# Substitutions in a minibinder against an anti-sigma factor antagonist

The target was an anti-sigma factor antagonist from a Chloroflexota bacterium. Its site was a largely helical surface, with hydrophobic side chains bordered by serines and charged residues.

Target sequence: MVETTQFDKVDVIKASGRIDSHTAPELKEAFDGLLEKKRYSLVIDMSEIDFLSSSGVWVLLETQKRCRRRKRGDLVIASANDNIQKTLDLAGLMHFMKMYEDVDAAVGSF

Starting sequence of the 91-residue minibinder: NEEDEEDEEIDAYLKVAKELMKAAEKDIEAFLKALKKAAKEKGIELPEELVNAVATLVETKKLTPDQQVMLGLFVIFGGEEARERVIAAAQ

This is the structural model for those sequences.
């Protein structure tokens, strides 16, 4: 399940459950919809995600690239649990993406 | 500029991820071949010990194609520390 909340210039996308090859397209569609509306300051709230596949990682990286073009914005991560953080570390994403303890900190980074 | 360089790194990451996934879906030999090719393209030589460690982890941990790709990306983009951790983990 994917939900979006708007805070002025920042949008928070909350995903829950498993992000795998079956559910990653729903996440991608949510991001694509925001990018089409020229919303480039994005937070992915991972507080209720319990699994992240390579398909999910690809969606995150591709979306971040689109957000960062011409310094328009960024995609940052909030509230990833220990298991998700280990997945992101294993995938090497710690070199590309900023992570915050909670949504408030992530929104405040913009 | 730094953002153009970051875009290039993300593009390289995504290209490698796609190539590794296609190979992992075929078999472990294809995956290891793709891993070696991707490393060579980045100027990284993978010692036989590391290649064997990756193969060992894939087989003993029964890694899915997704997990194989994540391991491969870690080996290629995680630097020497990542490669040492992979060798240790296979033991």
């Amino acid at each position: 399940m994917v939900e979006t909340t708007q805070f002025d210039k920042v949008d928070v996308i909350k995903a829950s459950g498993r992000i795998d090859s079956h559910t990653a397209p729903e996440l991608k569609e949510a991001f694509d919809g925001l990018l089409e509306k020229k919303r480039y300051s994005l937070v992915i709230d991972m507080s209720e995600i319990d699994f992240l596949s390579s398909s999910g990682v690809w969606v995150l990286l591709e979306t971040q690239k689109r957000c960062r073009r011409r310094k328009r914005g960024d995609l940052v991560i909030a509230s990833a649990n220990d298991n998700i953080q280990k997945t992101l570390d294993l995938a090497g994403l710690m070199h590309f993406m900023k992570m915050y303890e909670d949504v408030d900190a992530a929104v405040g980074s913009f | 500029n730094e953002e153009d360089e970051e875009d290039e790194e993300i593009d390289a990451y995504l290209k490698v991820a796609k190539e590794l996934m296609k190979a992992a879906e075929k078999d472990i030999e294809a995956f290891l071949k793709a891993l070696k090719k991707a490393a060579k393209e980045k100027g990284i030589e993978l010692p036989e010990e590391l290649v064997n460690a990756v193969a060992t982890l894939v087989e003993t941990k029964k890694l899915t194609p997704d997990q194989q790709v994540m391991l491969g990306l870690f080996v290629i983009f995680g630097g020497e520390e990542a490669r040492e951790r992979v060798i240790a983990a296979a033991q």

The binder faced the site mainly through helices 1 and 4. Helix 1 lay against target Trp58, Leu61 and Phe96 and formed salt bridges with Lys65 and Arg68, while helix 4 met target Ser53, Ser54, Thr87 and Leu90. Each mutant was made from, and compared with, the best design at that point, called the template. All structures and outcomes were computed predictions, untested by experiment.

## p.Met70Tyr

The substitution p.Met70Tyr was expected to strengthen the complex. In binder helix 4, methionine had touched target Ser53, Ser54, Thr87 and Leu90. Tyrosine extended the packing to Val57 and Ala91 and hydrogen-bonded to the target backbone at Leu52, Ser53 and Ser54. A rigid ring with a polar tip probably suited this nonpolar patch edged by backbone groups. The mutant became the template.

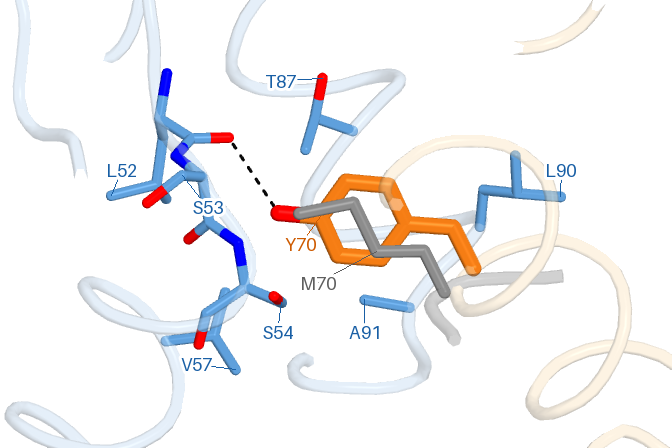
The p.Met70Tyr substitution, with the old side chain gray, the new one orange, and target residues including Leu52, Ser54 and Leu90 blue. The close-ups each come from a single predicted structure, whose polar contacts are dashed; the discussion ignores those that don't recur across predictions.

## p.Ile10Met

The predicted affinity of the p.Ile10Met mutant was lower than the template's. Ile10, in binder helix 1, had rested against target Leu61, Lys65 and Phe96. The mutant could not be placed reliably on the target, so its contacts were unknown. Branched isoleucine may have filled the space more firmly than flexible methionine, and it was retained.

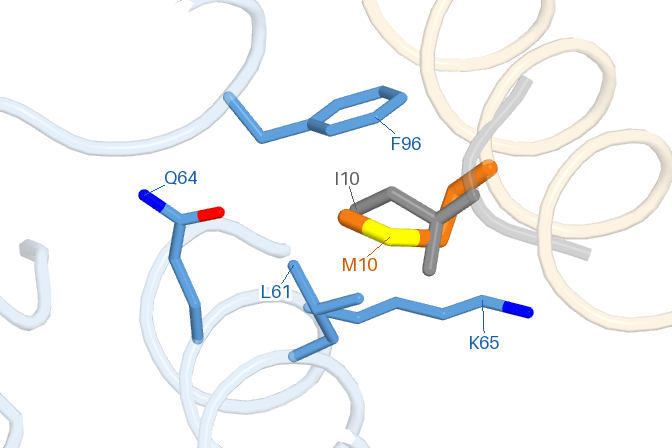
The p.Ile10Met substitution beside target Leu61, Lys65 and Phe96.

## p.Tyr13Gln and p.Phe74His

The mutant carrying p.Tyr13Gln and p.Phe74His was modelled as binding less avidly than the template. Binder Tyr13 had packed against target Leu61, Ala91 and Phe96 and hydrogen-bonded to the Ala91 backbone, while binder Phe74 had touched target Leu90. No dependable arrangement emerged for the mutant. Both replacements plausibly offered less nonpolar surface, but their effects could not be separated, and neither was kept.

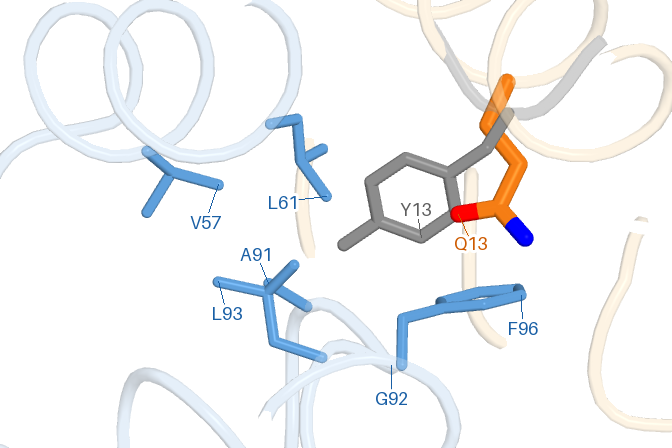
The p.Tyr13Gln substitution near target Leu61, Ala91 and Phe96.

## p.Glu9Ala and p.Ala17Leu

Together, p.Glu9Ala and p.Ala17Leu were expected to strengthen the complex greatly. In helix 1, position 9 only grazed target Phe96 before and after. Binder Ala17 had contacted target Trp58, whereas leucine also reached Val57, and binder Met21 gained contact with target Ser54. Fuller hydrophobic packing was a plausible explanation, although removing the glutamate could also have contributed. Both substitutions entered the template.

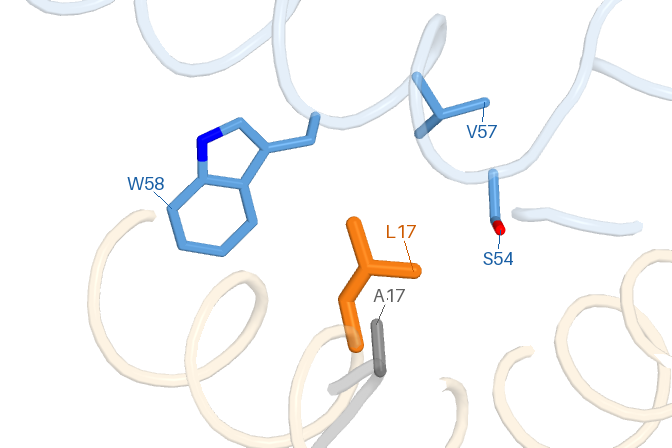
The p.Ala17Leu substitution with target Ser54, Val57 and Trp58.

## p.Glu3Gln

The computed affinity of the p.Glu3Gln mutant was about the same as the template's. Near the start of helix 1, glutamate had hydrogen-bonded to the backbone of target Arg70, whereas glutamine merely brushed Arg68 and Lys71. This peripheral bond to a loop apparently mattered little, and the template was left unchanged.

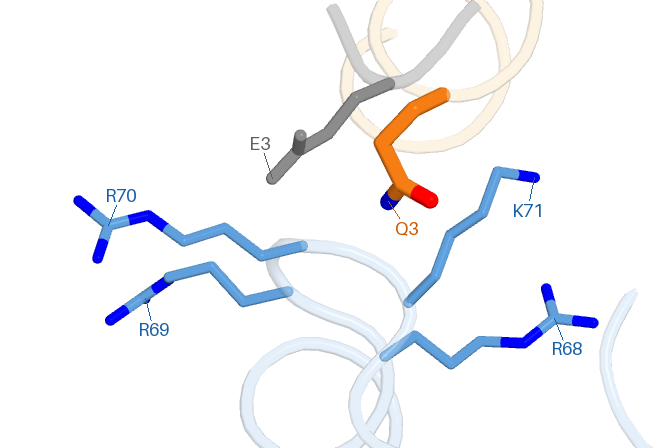
The p.Glu3Gln substitution alongside target Arg68, Arg70 and Lys71.

## p.Glu6Tyr

The p.Glu6Tyr mutant was predicted to bind far more avidly than the template. Glu6, in binder helix 1, had formed a salt bridge with target Arg68. Tyrosine instead lay against target Gln64, Lys65, Arg68 and Phe96, hydrogen-bonding to Gln64 and the Lys65 backbone. Binder Ala9 and Ile10 also gained packing against target Phe96 and Leu61, respectively. Lysine and arginine have long nonpolar stems, and covering these with a ring seemed worth more than pairing charges. Tyr6 was carried forward.

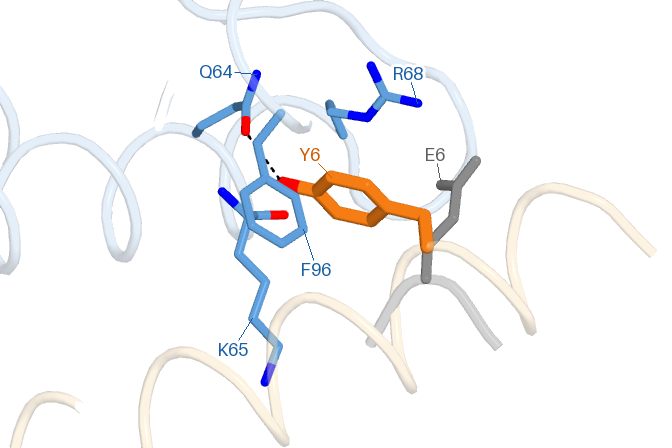
The p.Glu6Tyr substitution among target Gln64, Lys65, Arg68 and Phe96.

## p.Tyr6Phe and p.Phe74Asp

Combining p.Tyr6Phe with p.Phe74Asp was expected to weaken the complex severely. Without the hydroxyl, binder Phe6 touched target Arg68 and Phe96 but lost Gln64 and Lys65. In helix 4, aspartate gave up the contact with target Leu90, and binder Leu73 parted from target Ala91. Either the missing hydrogen bonds or the reduced packing could have been responsible. The pair was rejected.

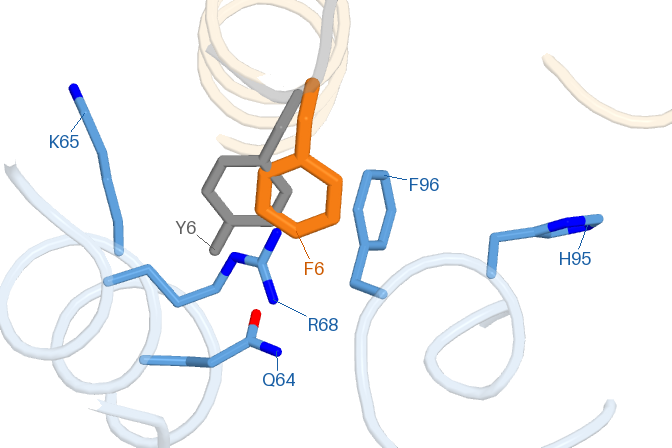
The p.Tyr6Phe substitution near target Gln64, Lys65, Arg68 and Phe96.

## p.Tyr6Asp and p.Ala89Leu

With p.Tyr6Asp and p.Ala89Leu, modelled affinity fell below the template's. Aspartate restored a salt bridge to target Arg68 but surrendered the tyrosine's packing and hydrogen bonds. Binder position 89, in helix 5, made no lasting target contact in either form. The contacts thus pointed toward position 6, without excluding an effect of Leu89 within the binder. Neither change was adopted.

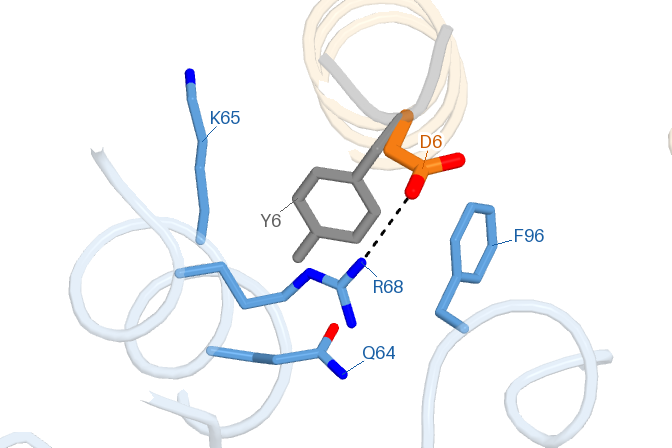
The p.Tyr6Asp substitution beside target Gln64, Lys65, Arg68 and Phe96.

## p.Leu14Glu

The p.Leu14Glu mutant was predicted to bind less avidly than the template. Leucine in helix 1 had packed against target Trp58 and Leu61. Glutamate still touched Trp58, hydrogen-bonded to it and formed a salt bridge with target Lys65, but it lost Leu61 and approached the similarly charged Glu62. Binder Tyr6 also lost packing against target Gln64 and Lys65. The new polar interactions apparently repaid only part of the cost, so leucine stayed.

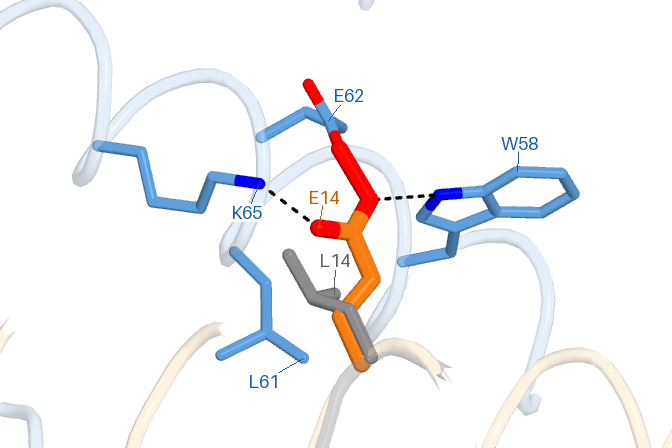
The p.Leu14Glu substitution with target Trp58, Leu61, Glu62 and Lys65.

## p.Tyr70Leu

The substitution p.Tyr70Leu was expected to weaken the complex greatly. Leucine touched only target Ser54, losing the backbone hydrogen bonds and the packing against Ser53, Val57, Thr87, Leu90 and Ala91. As with the original methionine, hydrophobicity seemed no substitute for tyrosine's reach and hydroxyl. The template kept Tyr70.

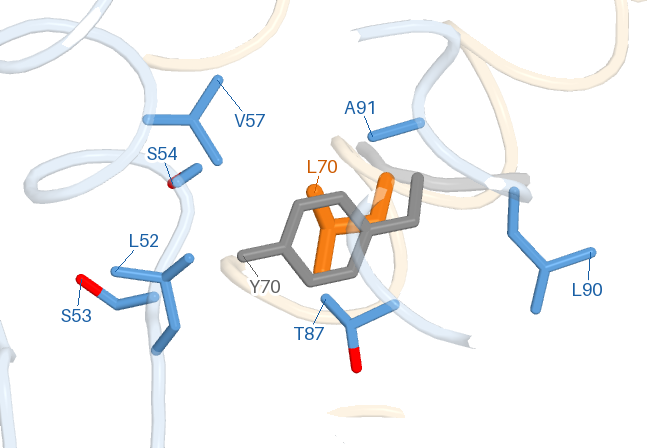
The p.Tyr70Leu substitution near target Ser54, Val57, Thr87 and Leu90.

## p.Ala9Ile and p.Leu14Phe

The computed affinity of the mutant bearing p.Ala9Ile and p.Leu14Phe was far lower than the template's. Isoleucine maintained alanine's contact with target Phe96, and phenylalanine kept target Trp58 and Leu61 while adding Glu62. Binder Tyr6, however, lost its hydrogen bond to the target Lys65 backbone. These modest changes did not readily explain so large a decline, though added bulk may have displaced helix 1. Both substitutions were dropped.

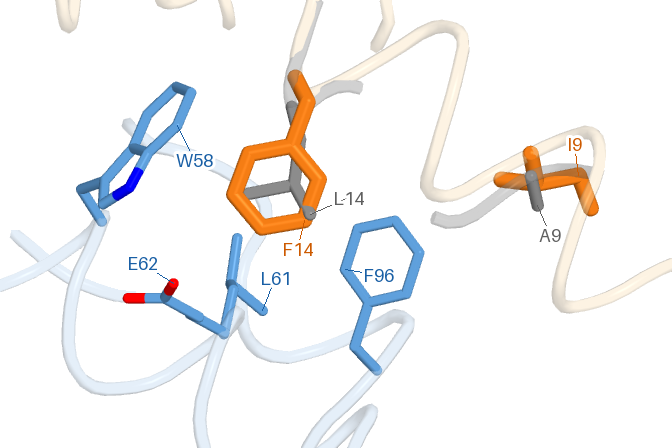
The p.Leu14Phe and p.Ala9Ile substitutions with target Trp58, Leu61, Glu62 and Phe96.

## p.Leu14Tyr

The p.Leu14Tyr mutant was modelled as binding much less avidly than the template. Tyrosine touched and hydrogen-bonded to target Trp58 but lacked leucine's contact with Leu61, and binder Tyr6 disengaged from target Lys65. The long, flat side chain probably fitted poorly here, disturbing contacts farther along the helix. It was not retained.

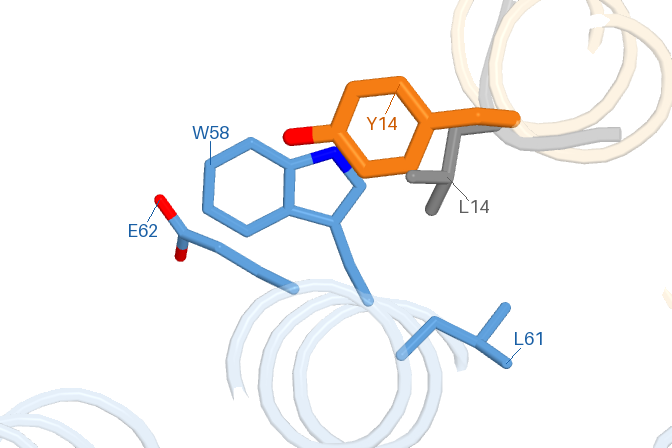
The p.Leu14Tyr substitution beside target Trp58, Leu61 and Glu62.

## p.Leu14Asn and p.Leu17Phe

The pair p.Leu14Asn and p.Leu17Phe was expected to weaken the complex markedly. Asparagine stayed against target Trp58 but traded Leu61 for a hydrogen bond to Glu62. Phenylalanine kept target Val57 and Trp58 and added Ser54 and Leu61, while binder Tyr6 loosened from target Gln64 and Lys65. Polarity at position 14, crowding at 17, or both may have outweighed the added contacts. The template stood.

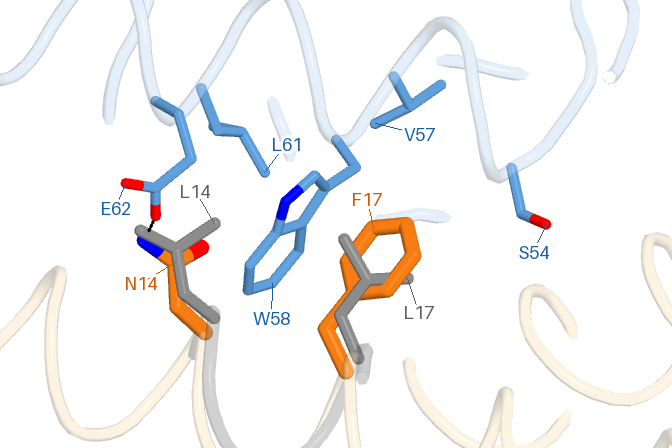
The p.Leu17Phe and p.Leu14Asn substitutions near target Val57, Trp58, Leu61 and Glu62.

## p.Tyr6Glu and p.Tyr70Gln

With p.Tyr6Glu and p.Tyr70Gln, predicted affinity was far below the template's. In place of the tyrosines' broad interactions, binder Glu6 scarcely reached target Arg68, and binder Gln70 kept only hydrogen bonding to the target Leu52 backbone. Polar groups without rings seemed insufficient, in line with earlier mutants, although each substitution's share was unknown. Both tyrosines remained.

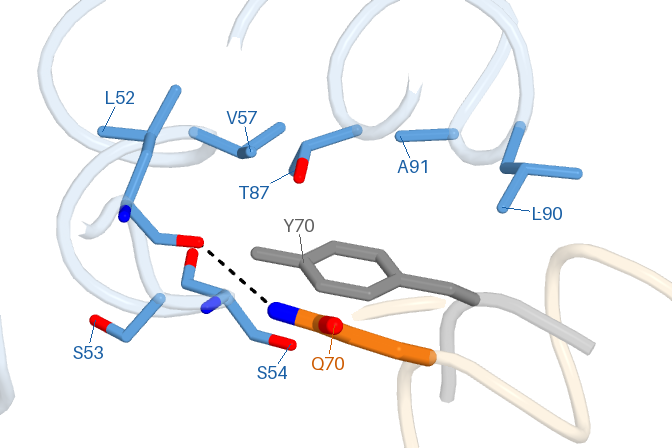
The p.Tyr70Gln substitution among target Leu52, Ser54, Thr87 and Leu90.

## p.Leu73Tyr

The p.Leu73Tyr mutant was predicted to bind far less avidly than the template. Both side chains at this helix 4 position touched target Ala91, so the local contact did not explain the outcome. Helix 1 gained some contacts, including Tyr13 with target Val57, but binder Tyr6 lost target Lys65 and binder Lys18 lost target Trp58. The larger residue may have altered how the binder was seated, and it was discarded.

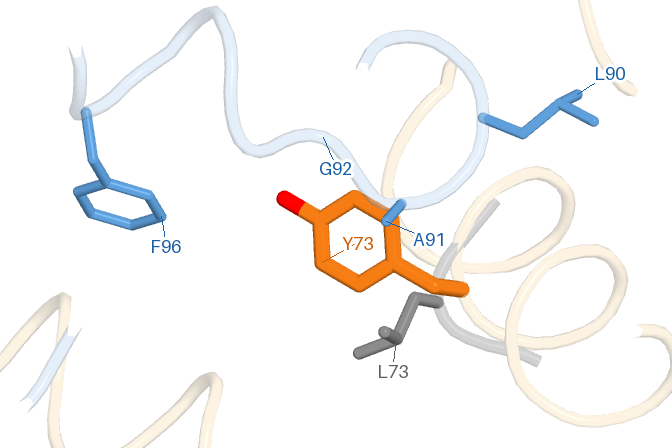
The p.Leu73Tyr substitution alongside target Leu90, Ala91, Gly92 and Phe96.

## p.Leu14Ala

The substitution p.Leu14Ala was expected to weaken the complex severely. Alanine still touched target Trp58 but no longer reached Leu61. Binder Tyr6 exchanged its hydrogen bond to the target backbone at Lys65 for one at Phe96, and binder Glu3 lost its bond to target Arg70. A methyl group was probably too small to fill leucine's place, and the template was unchanged.

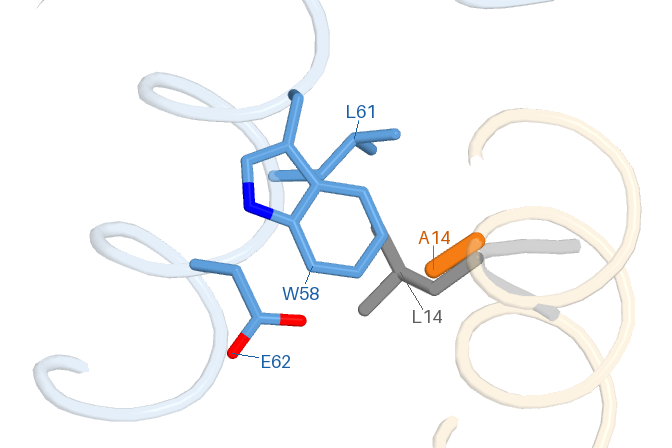
The p.Leu14Ala substitution with target Trp58, Leu61 and Glu62.

## p.Ala9Lys

The modelled affinity of the p.Ala9Lys mutant was lower than the template's. Alanine had sat against target Phe96, which lysine only skimmed, and binder Tyr6 lost packing against target Gln64 and Lys65. A long, charged side chain seemed less suited than a small one to this aromatic neighbour. Alanine was kept.

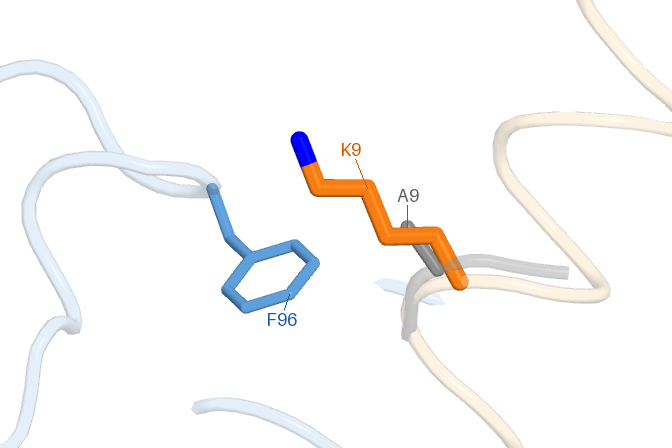
The p.Ala9Lys substitution beside target Phe96.

## p.Leu14Trp and p.Phe77Ser

The mutant carrying p.Leu14Trp and p.Phe77Ser was predicted to bind much less avidly than the template. The new tryptophan touched target Leu61, Glu62 and Lys65 but abandoned Trp58, and binder Tyr6 again lost its bond to the target Lys65 backbone. In helix 4, serine gave up a marginal contact with target His95. Excess bulk at position 14 was a plausible cause, but the removal of binder Phe77 was not examined alone. Neither substitution was kept.

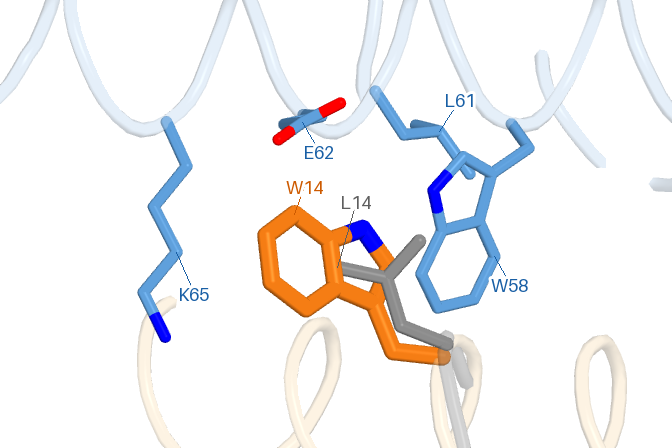
The p.Leu14Trp substitution near target Trp58, Leu61, Glu62 and Lys65.

## The resulting design

The best design combined p.Glu6Tyr, p.Glu9Ala, p.Ala17Leu and p.Met70Tyr. It was predicted to bind far better than the starting design, and its interface was modelled with confidence.

Final sequence: NEEDEYDEAIDAYLKVLKELMKAAEKDIEAFLKALKKAAKEKGIELPEELVNAVATLVETKKLTPDQQVYLGLFVIFGGEEARERVIAAAQ

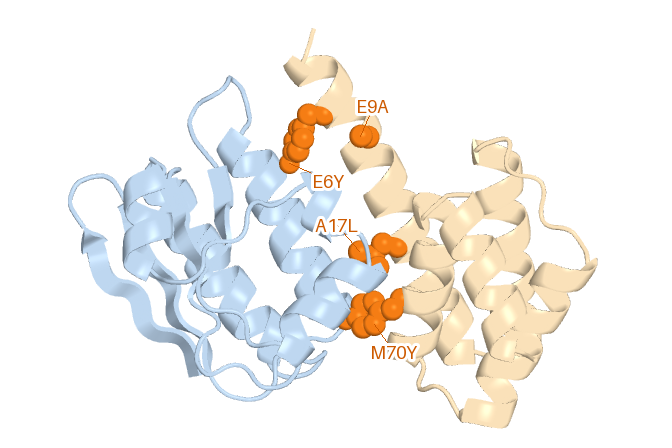
The whole final complex, with the target pale blue, the binder pale orange and side chains that differ from the start as orange spheres.

## What the target asked of a binder

The predictions favored tyrosines at binder positions 6 and 70, where ring packing accompanied hydrogen bonding. Tyr6 engaged target Gln64, Lys65, Arg68 and Phe96, while Tyr70 spanned from the target backbone at Leu52 through Ser54 to Leu90 and Ala91.

Between them, the favored design placed branched aliphatic side chains, Ile10, Leu14 and Leu17, over target Val57, Trp58 and Leu61, with a small Ala9 beside target Phe96. The evidence was strongest for Leu14, where smaller, charged and aromatic replacements each fared worse alone. Ala9 and Leu17 had been gained only as a pair. Binder Tyr13, Leu73 and Phe74 extended the packing, and Asp11 and Asp66, never varied, made polar contacts with target Lys65 and Ser54, respectively.

The models argued against exchanging the tyrosines for acidic or aliphatic residues, enlarging positions 9, 14 or 73, and giving up hydrophobic packing for a salt bridge. Many disfavored mutants also loosened binder Tyr6 from elsewhere in the interface, suggesting that a new contact was worthwhile only if it left the existing anchors seated.